# Mutations in a minibinder against a Methylobacillus phosphatase-like domain

A surface that mixes exposed loop backbone, nonpolar side chains and charges of both signs requires a binder to cover the greasy parts while replacing the hydrogen bonds that polar groups make with water. This was the problem posed to a 72-residue minibinder by its target, the Methylobacillus beta-lactamase hydrolase-like protein phosphatase-like domain-containing protein.

Target sequence: MTLTTNTFSDKFSSCPQLTVEQVADAAAAGFKTIINNRPDGEGGAEQPRSEDIRQAAEAHGLRYVHIPVVPGQMTPAQVEELAALLPSLPTPILGFCKLGTRAVNIYQQALARSPQS

Starting binder: QQLRKLTKKEREANFEAWNAIDYILEKAGKSGDKEADRKYFDSFDKNYDFIAKNGVLDEFFRQARRIFEIFQ

Modelled complex:
């Protein structure tokens, strides 16, 4: 497998921008949900569109969530949106944006609003 | 990692600090907006001290280390 991830917990890992091909690698690695936190168009024409990632994810039986977050402009509403979804999302989850940092940041913010400890 | 129950002030500091981290890692020095850069670095510095003193989350320090590696 050529997919490199940053493991936050047994339920969540992050990575940089996925290619459409890497969605298959995520499924093979055992991820059940993909969360995309990158706005379409941010990286120009070479950035895969959310819709193309979604189609690949669903073709492999994965859940797909797109909550685009502009760097530095994450809102409480976006955090609440993810927090509301988390109980229904099968784990482990793979979150991505450009670098993976927004994906980790929104996830840990969502956990802080609905702590499981 | 486990998050303990946070006070309102801790949640606000955590939210502001993480927004600053995202901006700094992806836009600082690249945006052409030096006032925004300064604002987010000031926000990061202010909230970093609060979070470090109160031990809110180990993942915060992991991301903060990335900023220090980039900007010395």
């Amino acid at each position: 497998m050529t997919l490199t991830t940053n493991t936050f917990s047994d339920k969540f890992s992050s990575c940089p921008q996925l290619t459409v091909e890497q969605v298959a690698d995520a499924a093979a690695a055992g991820f059940k949900t993909i969360i995309n936190n990158r706005p379409d168009g941010e990286g120009g024409a070479e950035q895969p569109r959310s819709e193309d990632i979604r189609q690949a994810a669903e073709a492999h039986g994965l859940r797909y969530v797109h909550i685009p977050v502009v760097p530095g402009q994450m809102t409480p509403a976006q955090v609440e949106e993810l927090a509301a979804l988390l109980p229904s999302l099968p784990t482990p989850i793979l979150g991505f944006c450009k670098l993976g940092t927004r994906a980790v940041n929104i996830y840990q913010q969502a956990l802080a609003r609905s702590p499981q400890s | 990692q486990q998050l303990r129950k946070l006070t309102k002030k801790e949640r606000e500091a955590n939210f502001e600090a993480w927004n600053a981290i995202d901006y700094i890692l992806e836009k600082a020095g690249k945006s052409g907006d030096k006032e925004a850069d300064r604002k987010y670095f000031d926000s990061f510095d202010k909230n970093y001290d609060f979070i470090a003193k109160n031990g809110v989350l180990d993942e915060f320090f992991r991301q903060a280390r990335r900023i220090f590696e980039i900007f010395q």

All structures and binding outcomes were computed, and none was measured. Each step mutated the best design so far, called the reference, and was compared with it. Residues belong to the binder unless assigned to the target.

## Step 1: W to R at position 18, D to Q at 22

Changing W to R at position 18 and D to Q at position 22 was likely a setback. In helix 1, W18 had rested against target N105 and Q108, while D22 met target R102 and hydrogen-bonded to target N105. The variant could not be placed reliably, and neither mutation could be blamed alone.

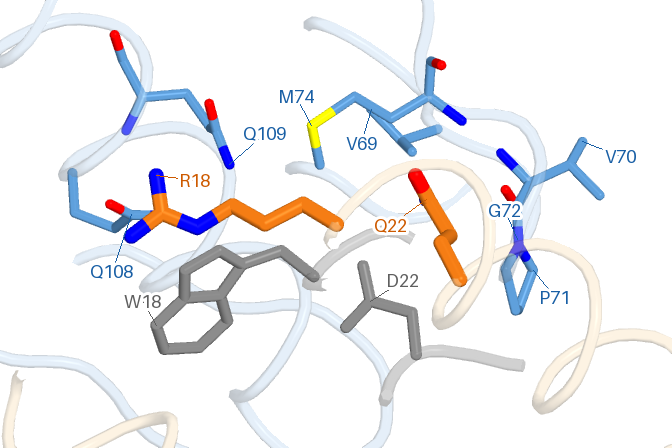
W to R at position 18 and D to Q at 22 on the earlier pose, with old side chains gray, new ones orange and target residues, including M74 and Q108, blue. Each close-up shows one of several predicted models, with close polar atoms joined by dashes; the discussion ignores those that don't recur across predictions.

## Step 2: N to D at position 14

For N to D at position 14, the predicted verdict was neutral for binding. N14, in helix 1, had hydrogen-bonded to target Q108 and Q109, whereas the carboxylate bonded only to the latter. The bond to Q108 thus appeared dispensable. The starting design remained the reference.

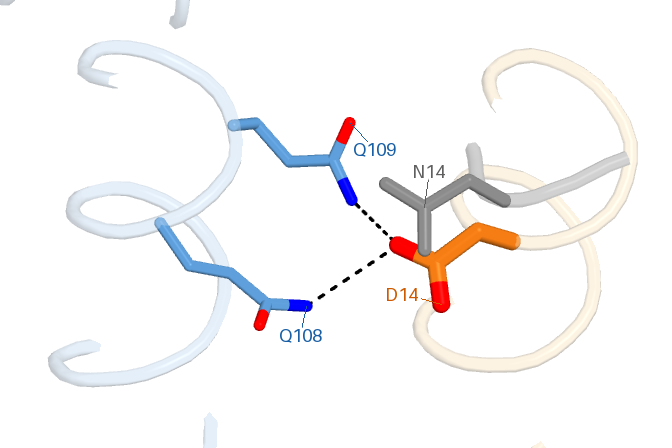
N to D at position 14, beside target Q108 and Q109.

## Step 3: E to Y at position 26

The variant with E to Y at position 26 was predicted to bind worse than the reference. E26, in helix 1, had lain against target P71 and L99 and formed a salt bridge with target R102, despite the like charge of target E42 nearby. Tyrosine gave no dependable pose, perhaps because it added bulk while removing the charge.

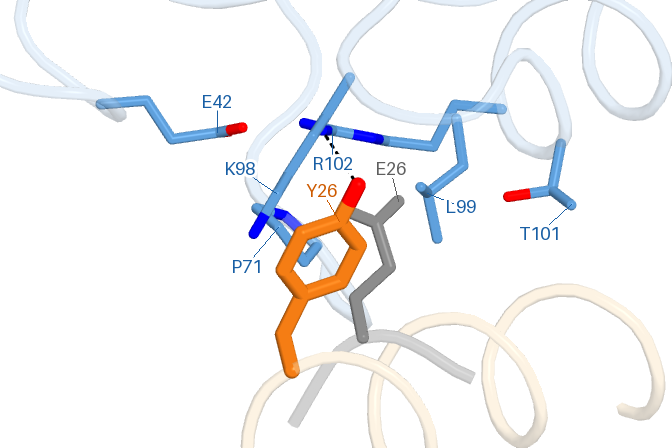
E to Y at position 26, among target E42, P71, L99 and R102.

## Step 4: E to N at position 26

When E to N at position 26 was introduced, predicted binding hardly changed. Asparagine gave up the salt bridge but still touched target P71 and hydrogen-bonded to target T101. The binder shifted and D22 paired with target R102, which may have compensated. The mutation was not kept.

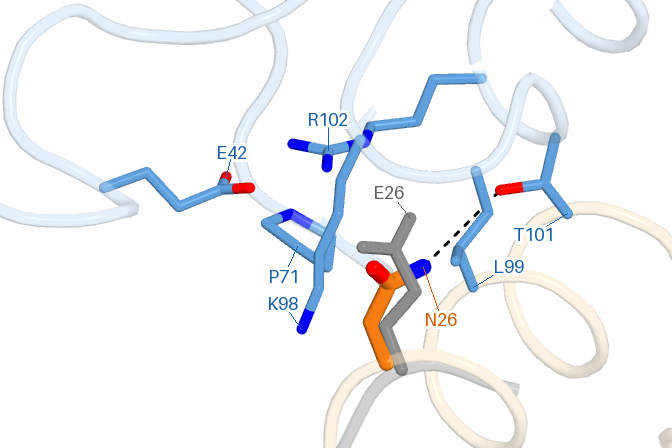
E to N at position 26, near target P71, T101 and R102.

## Step 5: L to I at position 25, S to D at 31

With L to I at position 25 and S to D at position 31, the modelled complex seemed more tightly bound, and it became the reference. L25 in helix 1 had leaned on target T101, while isoleucine only grazed target L99 and T101. Loop position 31 made no lasting contact in either form, so the contacts did not explain the gain.

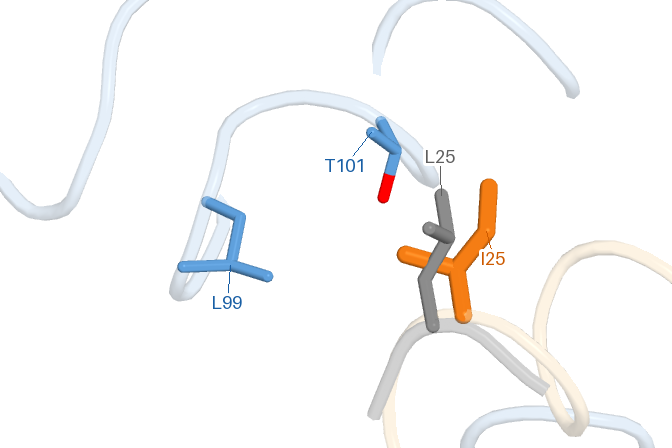
L to I at position 25, beside target L99 and T101.

## Step 6: D to Q at position 22, K to V at 27

Combining D to Q at position 22 with K to V at position 27 was a predicted setback. In a shifted pose, Q22 hydrogen-bonded to the backbone of target G72, replacing the aspartate's bond to target N105. Farther along helix 1, the short valine scarcely reached target P71, where lysine had rested. Either change could have been responsible.

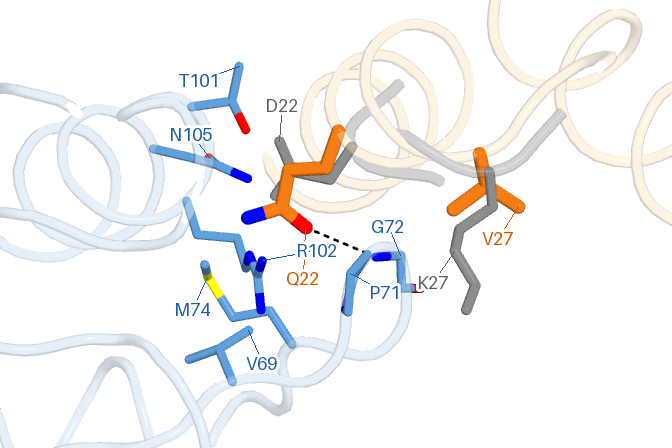
D to Q at position 22 and K to V at 27, with target P71, G72 and N105.

## Step 7: D to Q at position 22

For D to Q at position 22 alone, the computed verdict was destabilizing for binding. Aspartate had sat against target R102 and N105, and the longer, neutral amide yielded no trustworthy placement. Glutamine therefore sufficed to do harm in this background, possibly because it fitted poorly among the neighbours then present.

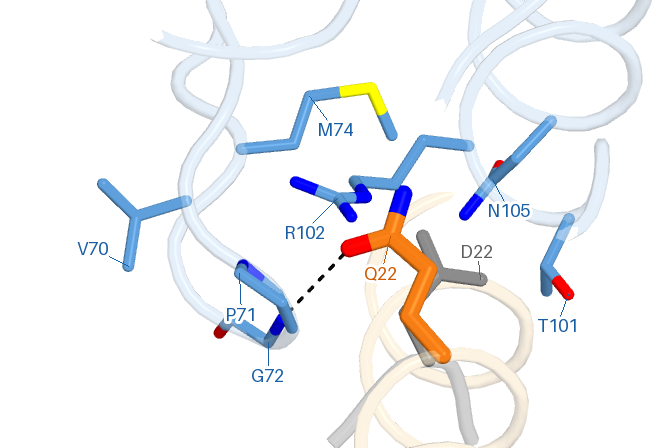
D to Q at position 22, near target G72, R102 and N105.

## Step 8: E to R at position 26

Compared with the reference, E to R at position 26 was predicted to bind far worse. No reliable pose remained. Although arginine might have complemented target E42, it put a long cation where glutamate had paired with target R102, so repulsion and crowding were plausible causes.

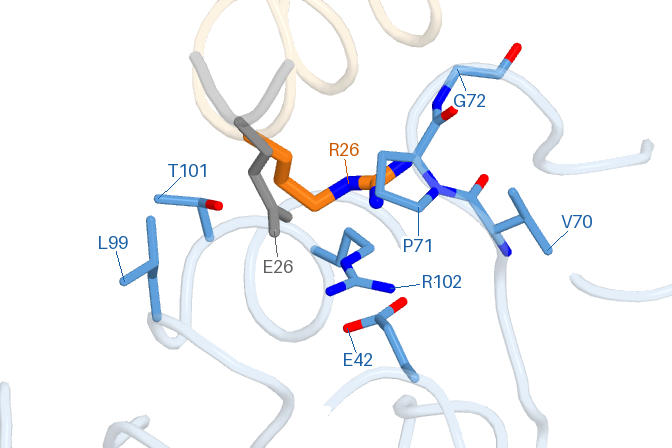
E to R at position 26 on the earlier pose, with target E42 and R102.

## Step 9: F to M at position 15, D to L at 22, R to E at 66

When F to M at position 15, D to L at position 22 and R to E at position 66 were introduced, the prediction was severe impairment. In the reference, F15 of helix 1 covered target M74, T75, P76, V79 and Q109, D22 bonded to target N105, and R66 of helix 3 lay on target F8. The variant had no settled pose, and the lost ring, lost carboxylate and reversed charge could not be weighed separately.

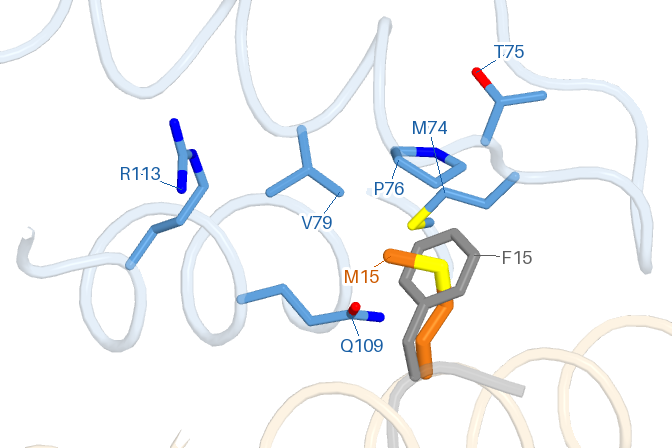
F to M at position 15, against target M74, P76 and V79.

## Step 10: K to R at position 27

With K to R at position 27, the modelled complex seemed just as tightly bound. Both side chains lay against target P71, presumably through their similar aliphatic stems. Lysine was retained.

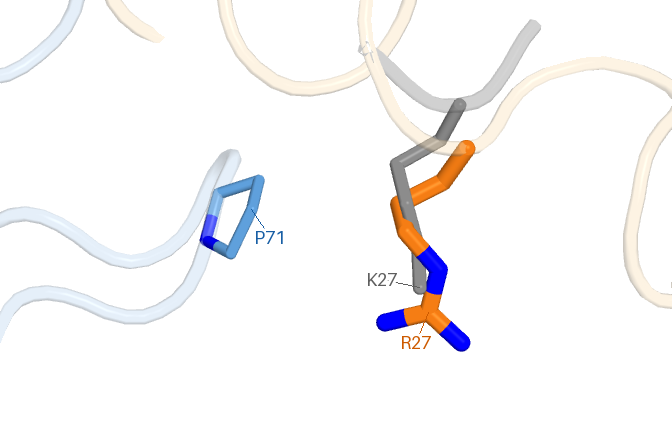
K to R at position 27, beside target P71.

## Step 11: N to Y at position 19, Y to S at 23

Changing N to Y at position 19 and Y to S at position 23 was likely a large setback. From helix 1, N19 had hydrogen-bonded to the backbone of target G72, Q73 and M74, while Y23 merely brushed target P71 and G72. The variant could not be positioned with confidence. A bulky ring probably could not reproduce the small amide's bonds, although that mutation was not isolated.

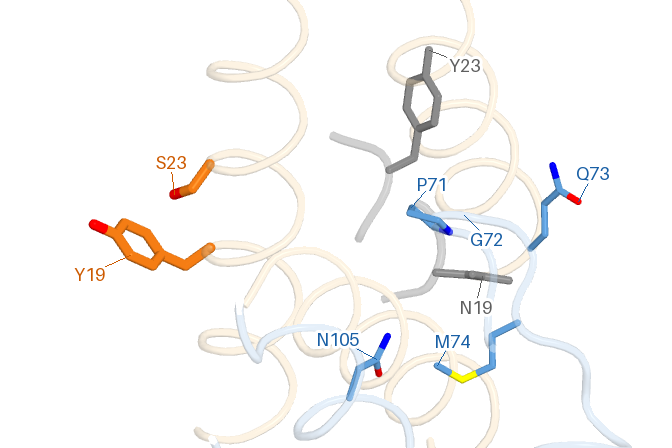
N to Y at position 19 and Y to S at 23 on the earlier pose, along target P71 to M74.

## Step 12: E to G at position 69

For E to G at position 69, the predicted verdict was stabilizing for binding, and the mutation was carried forward. This loop glutamate had no persistent partner, and glycine only skimmed target N6. However, R66 gained a backbone hydrogen bond with target N6, and I67 and F68 settled on target T101. Glycine's flexibility may have let the end of helix 3 approach the target.

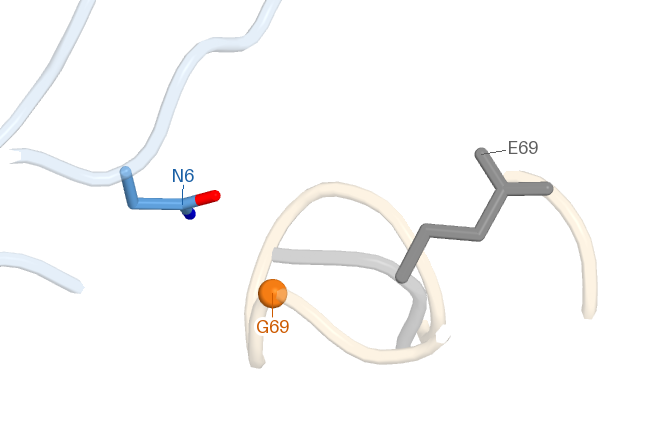
E to G at position 69, near target N6.

## Step 13: F to Q at position 68, Q to H at 72

The variant with F to Q at position 68 and Q to H at position 72 was computed to bind worse. Glutamine lost the ring's contact with target T101, and terminal position 72 stayed unengaged. As the pose moved, W18 gained packing, but N19 and R66 lost their bonds to target G72 and N6, respectively. Removal of the ring seemed the likelier cause, though it was not tested alone.

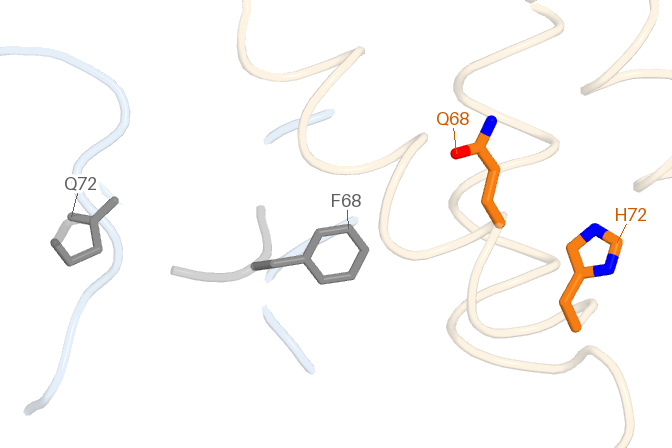
F to Q at position 68 and Q to H at 72, with the old binder laid onto the new pose.

## Step 14: W to F at position 18, D to Q at 22, K to E at 34

When W to F at position 18, D to Q at position 22 and K to E at position 34 were introduced, the prediction was improvement, and all three entered the reference. Q22 fitted against target P71, T101 and R102 and hydrogen-bonded to T101, where aspartate had bonded to target N105. Either ring at position 18 touched the target only lightly, and position 34 in helix 2 had no stable contact.

Glutamine had been unfavorable alone in step 7, so its effect apparently depended on context. The smaller ring one turn away may have made room for it, but E34 and G69 were also new since then.

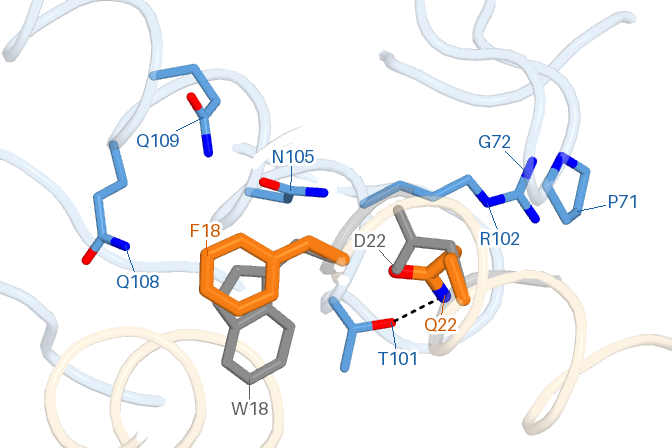
W to F at position 18 and D to Q at 22, with target P71, T101, R102 and N105.

## Step 15: K to V at position 27, S to R at 43, K to E at 46

With K to V at position 27, S to R at position 43 and K to E at position 46, the modelled complex seemed about as tightly bound, and the reference stood. Valine here maintained contact with target P71, suggesting that no charge was needed. In helix 2, R43 grazed target G72 and position 46 stayed unengaged.

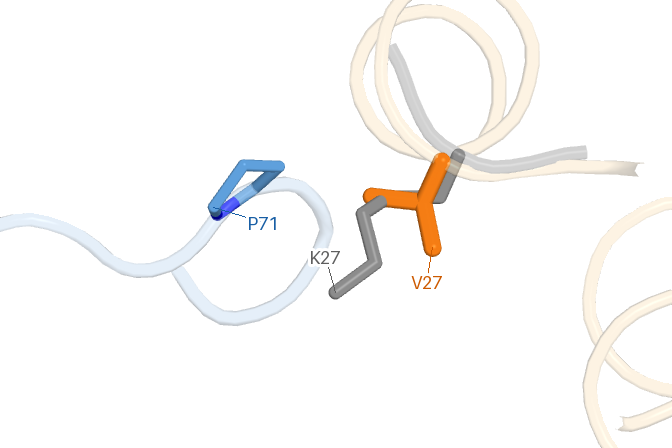
K to V at position 27, beside target P71.

## Step 16: D to N at position 42, E to N at 59

Changing D to N at position 42 and E to N at position 59 was predicted to be a large setback. Neither D42 in helix 2 nor E59 in helix 3 consistently touched the target in the reference, yet the variant lacked a credible pose. Contacts did not explain this; an effect on the binder's fold or net charge was possible.

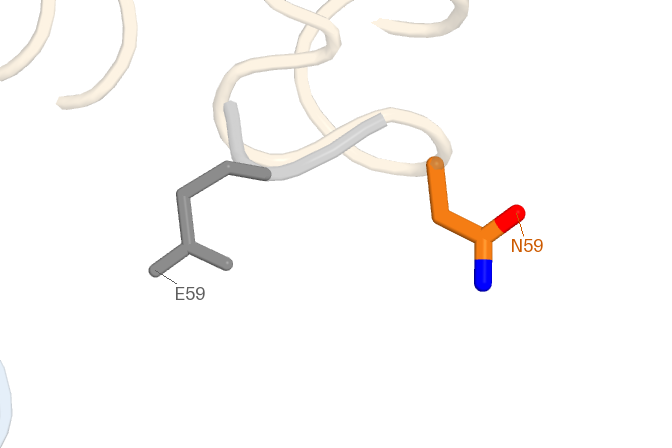
E to N at position 59, laid onto the earlier pose.

## Step 17: K to E at position 8, K to V at 27, D to R at 45

For K to E at position 8, K to V at position 27 and D to R at position 45, the computed verdict was neutral, and none was kept. Valine again met target P71. The charge reversals, in helices 1 and 2, fell at positions without a regular target partner before or after.

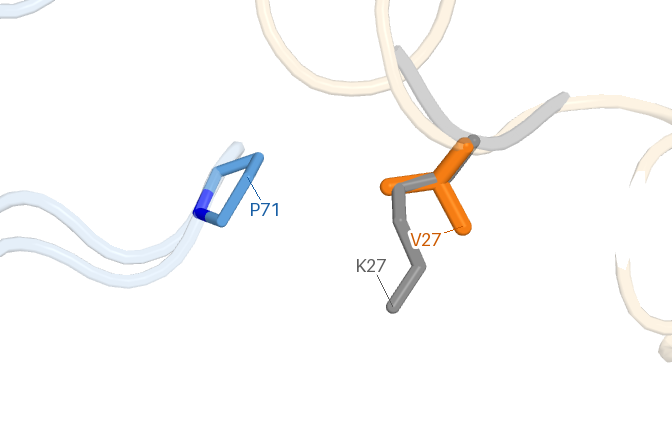
K to V at position 27, with target P71.

## Step 18: F to I at position 15, F to Y at 68

Against the reference, F to I at position 15 with F to Y at position 68 was predicted to bind far worse. Isoleucine retained target M74, P76 and V79 but lost T75 and Q109, and tyrosine left target T101. The binder shifted, separating Q63 from target Q108 and R66 from target F8. Reduced coverage at position 15, the added hydroxyl at 68, or both may have been responsible.

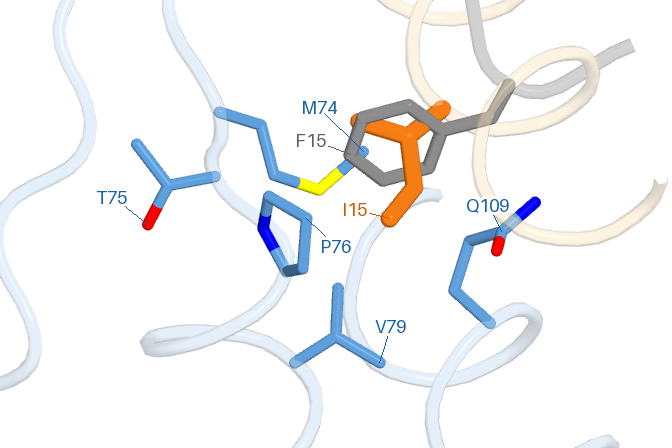
F to I at position 15, among target M74, T75, P76, V79 and Q109.

## Step 19: S to R at position 43

When S to R at position 43 was introduced alone, the prediction was essentially no change, and serine stayed. Serine had no regular contact, and arginine reached from helix 2 just far enough to brush target G72, apparently too lightly to matter.

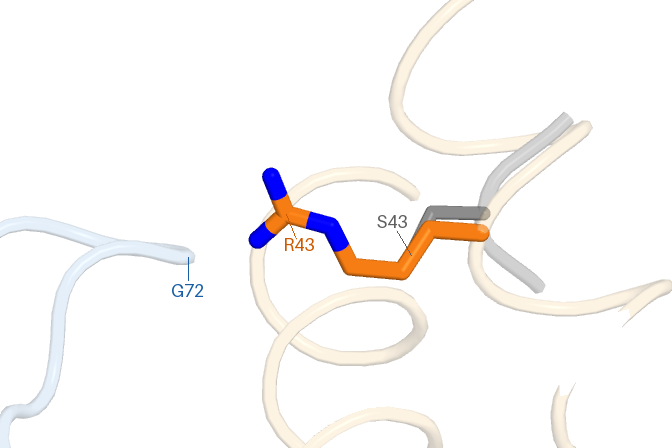
S to R at position 43, near target G72.

## The resulting design and the preferences of the site

The best design came from step 14 and was predicted to bind far better than the start. It carried W to F at position 18, D to Q at 22, L to I at 25, S to D at 31, K to E at 34 and E to G at 69.

Final binder: QQLRKLTKKEREANFEAFNAIQYIIEKAGKDGDEEADRKYFDSFDKNYDFIAKNGVLDEFFRQARRIFGIFQ

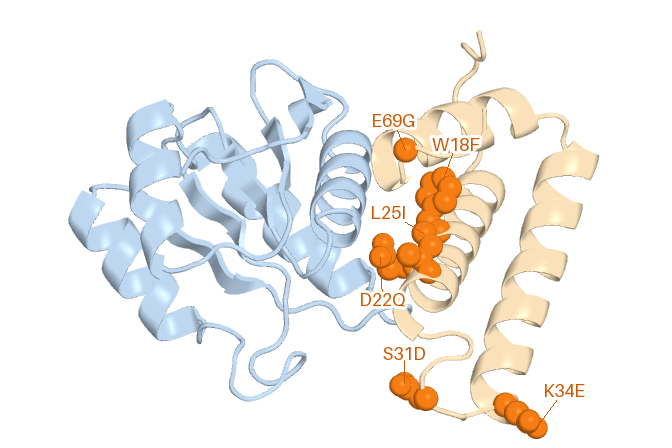
The final complex, with the target pale blue, the binder pale orange and side chains that differ from the start as orange spheres.

Along helix 1, the predictions favored phenylalanine at position 15 over the patch around target M74, P76 and V79, and a small amide at 19 to bond with the target's loop backbone, although neither position was varied alone. Position 22 suited a hydrogen-bonding side chain, with glutamine reaching target T101 favorably only in the company of F18, E34 and G69. Position 26 suited glutamate beside target R102 and tolerated asparagine, while position 27 accepted lysine, arginine or valine against target P71.

Elsewhere, Y40 hydrogen-bonded to the backbone of target G72. Helix 3 set Q63 on target Q108, R66 on target F8, I67 on target V104, N105 and Q108, and F68 on target T101, and the predictions favored glycine just after this nonpolar pair. They disfavored tyrosine and especially arginine at 26, along with combinations that replaced F15, N19 or F68, put leucine at 22, or neutralized both D42 and E59.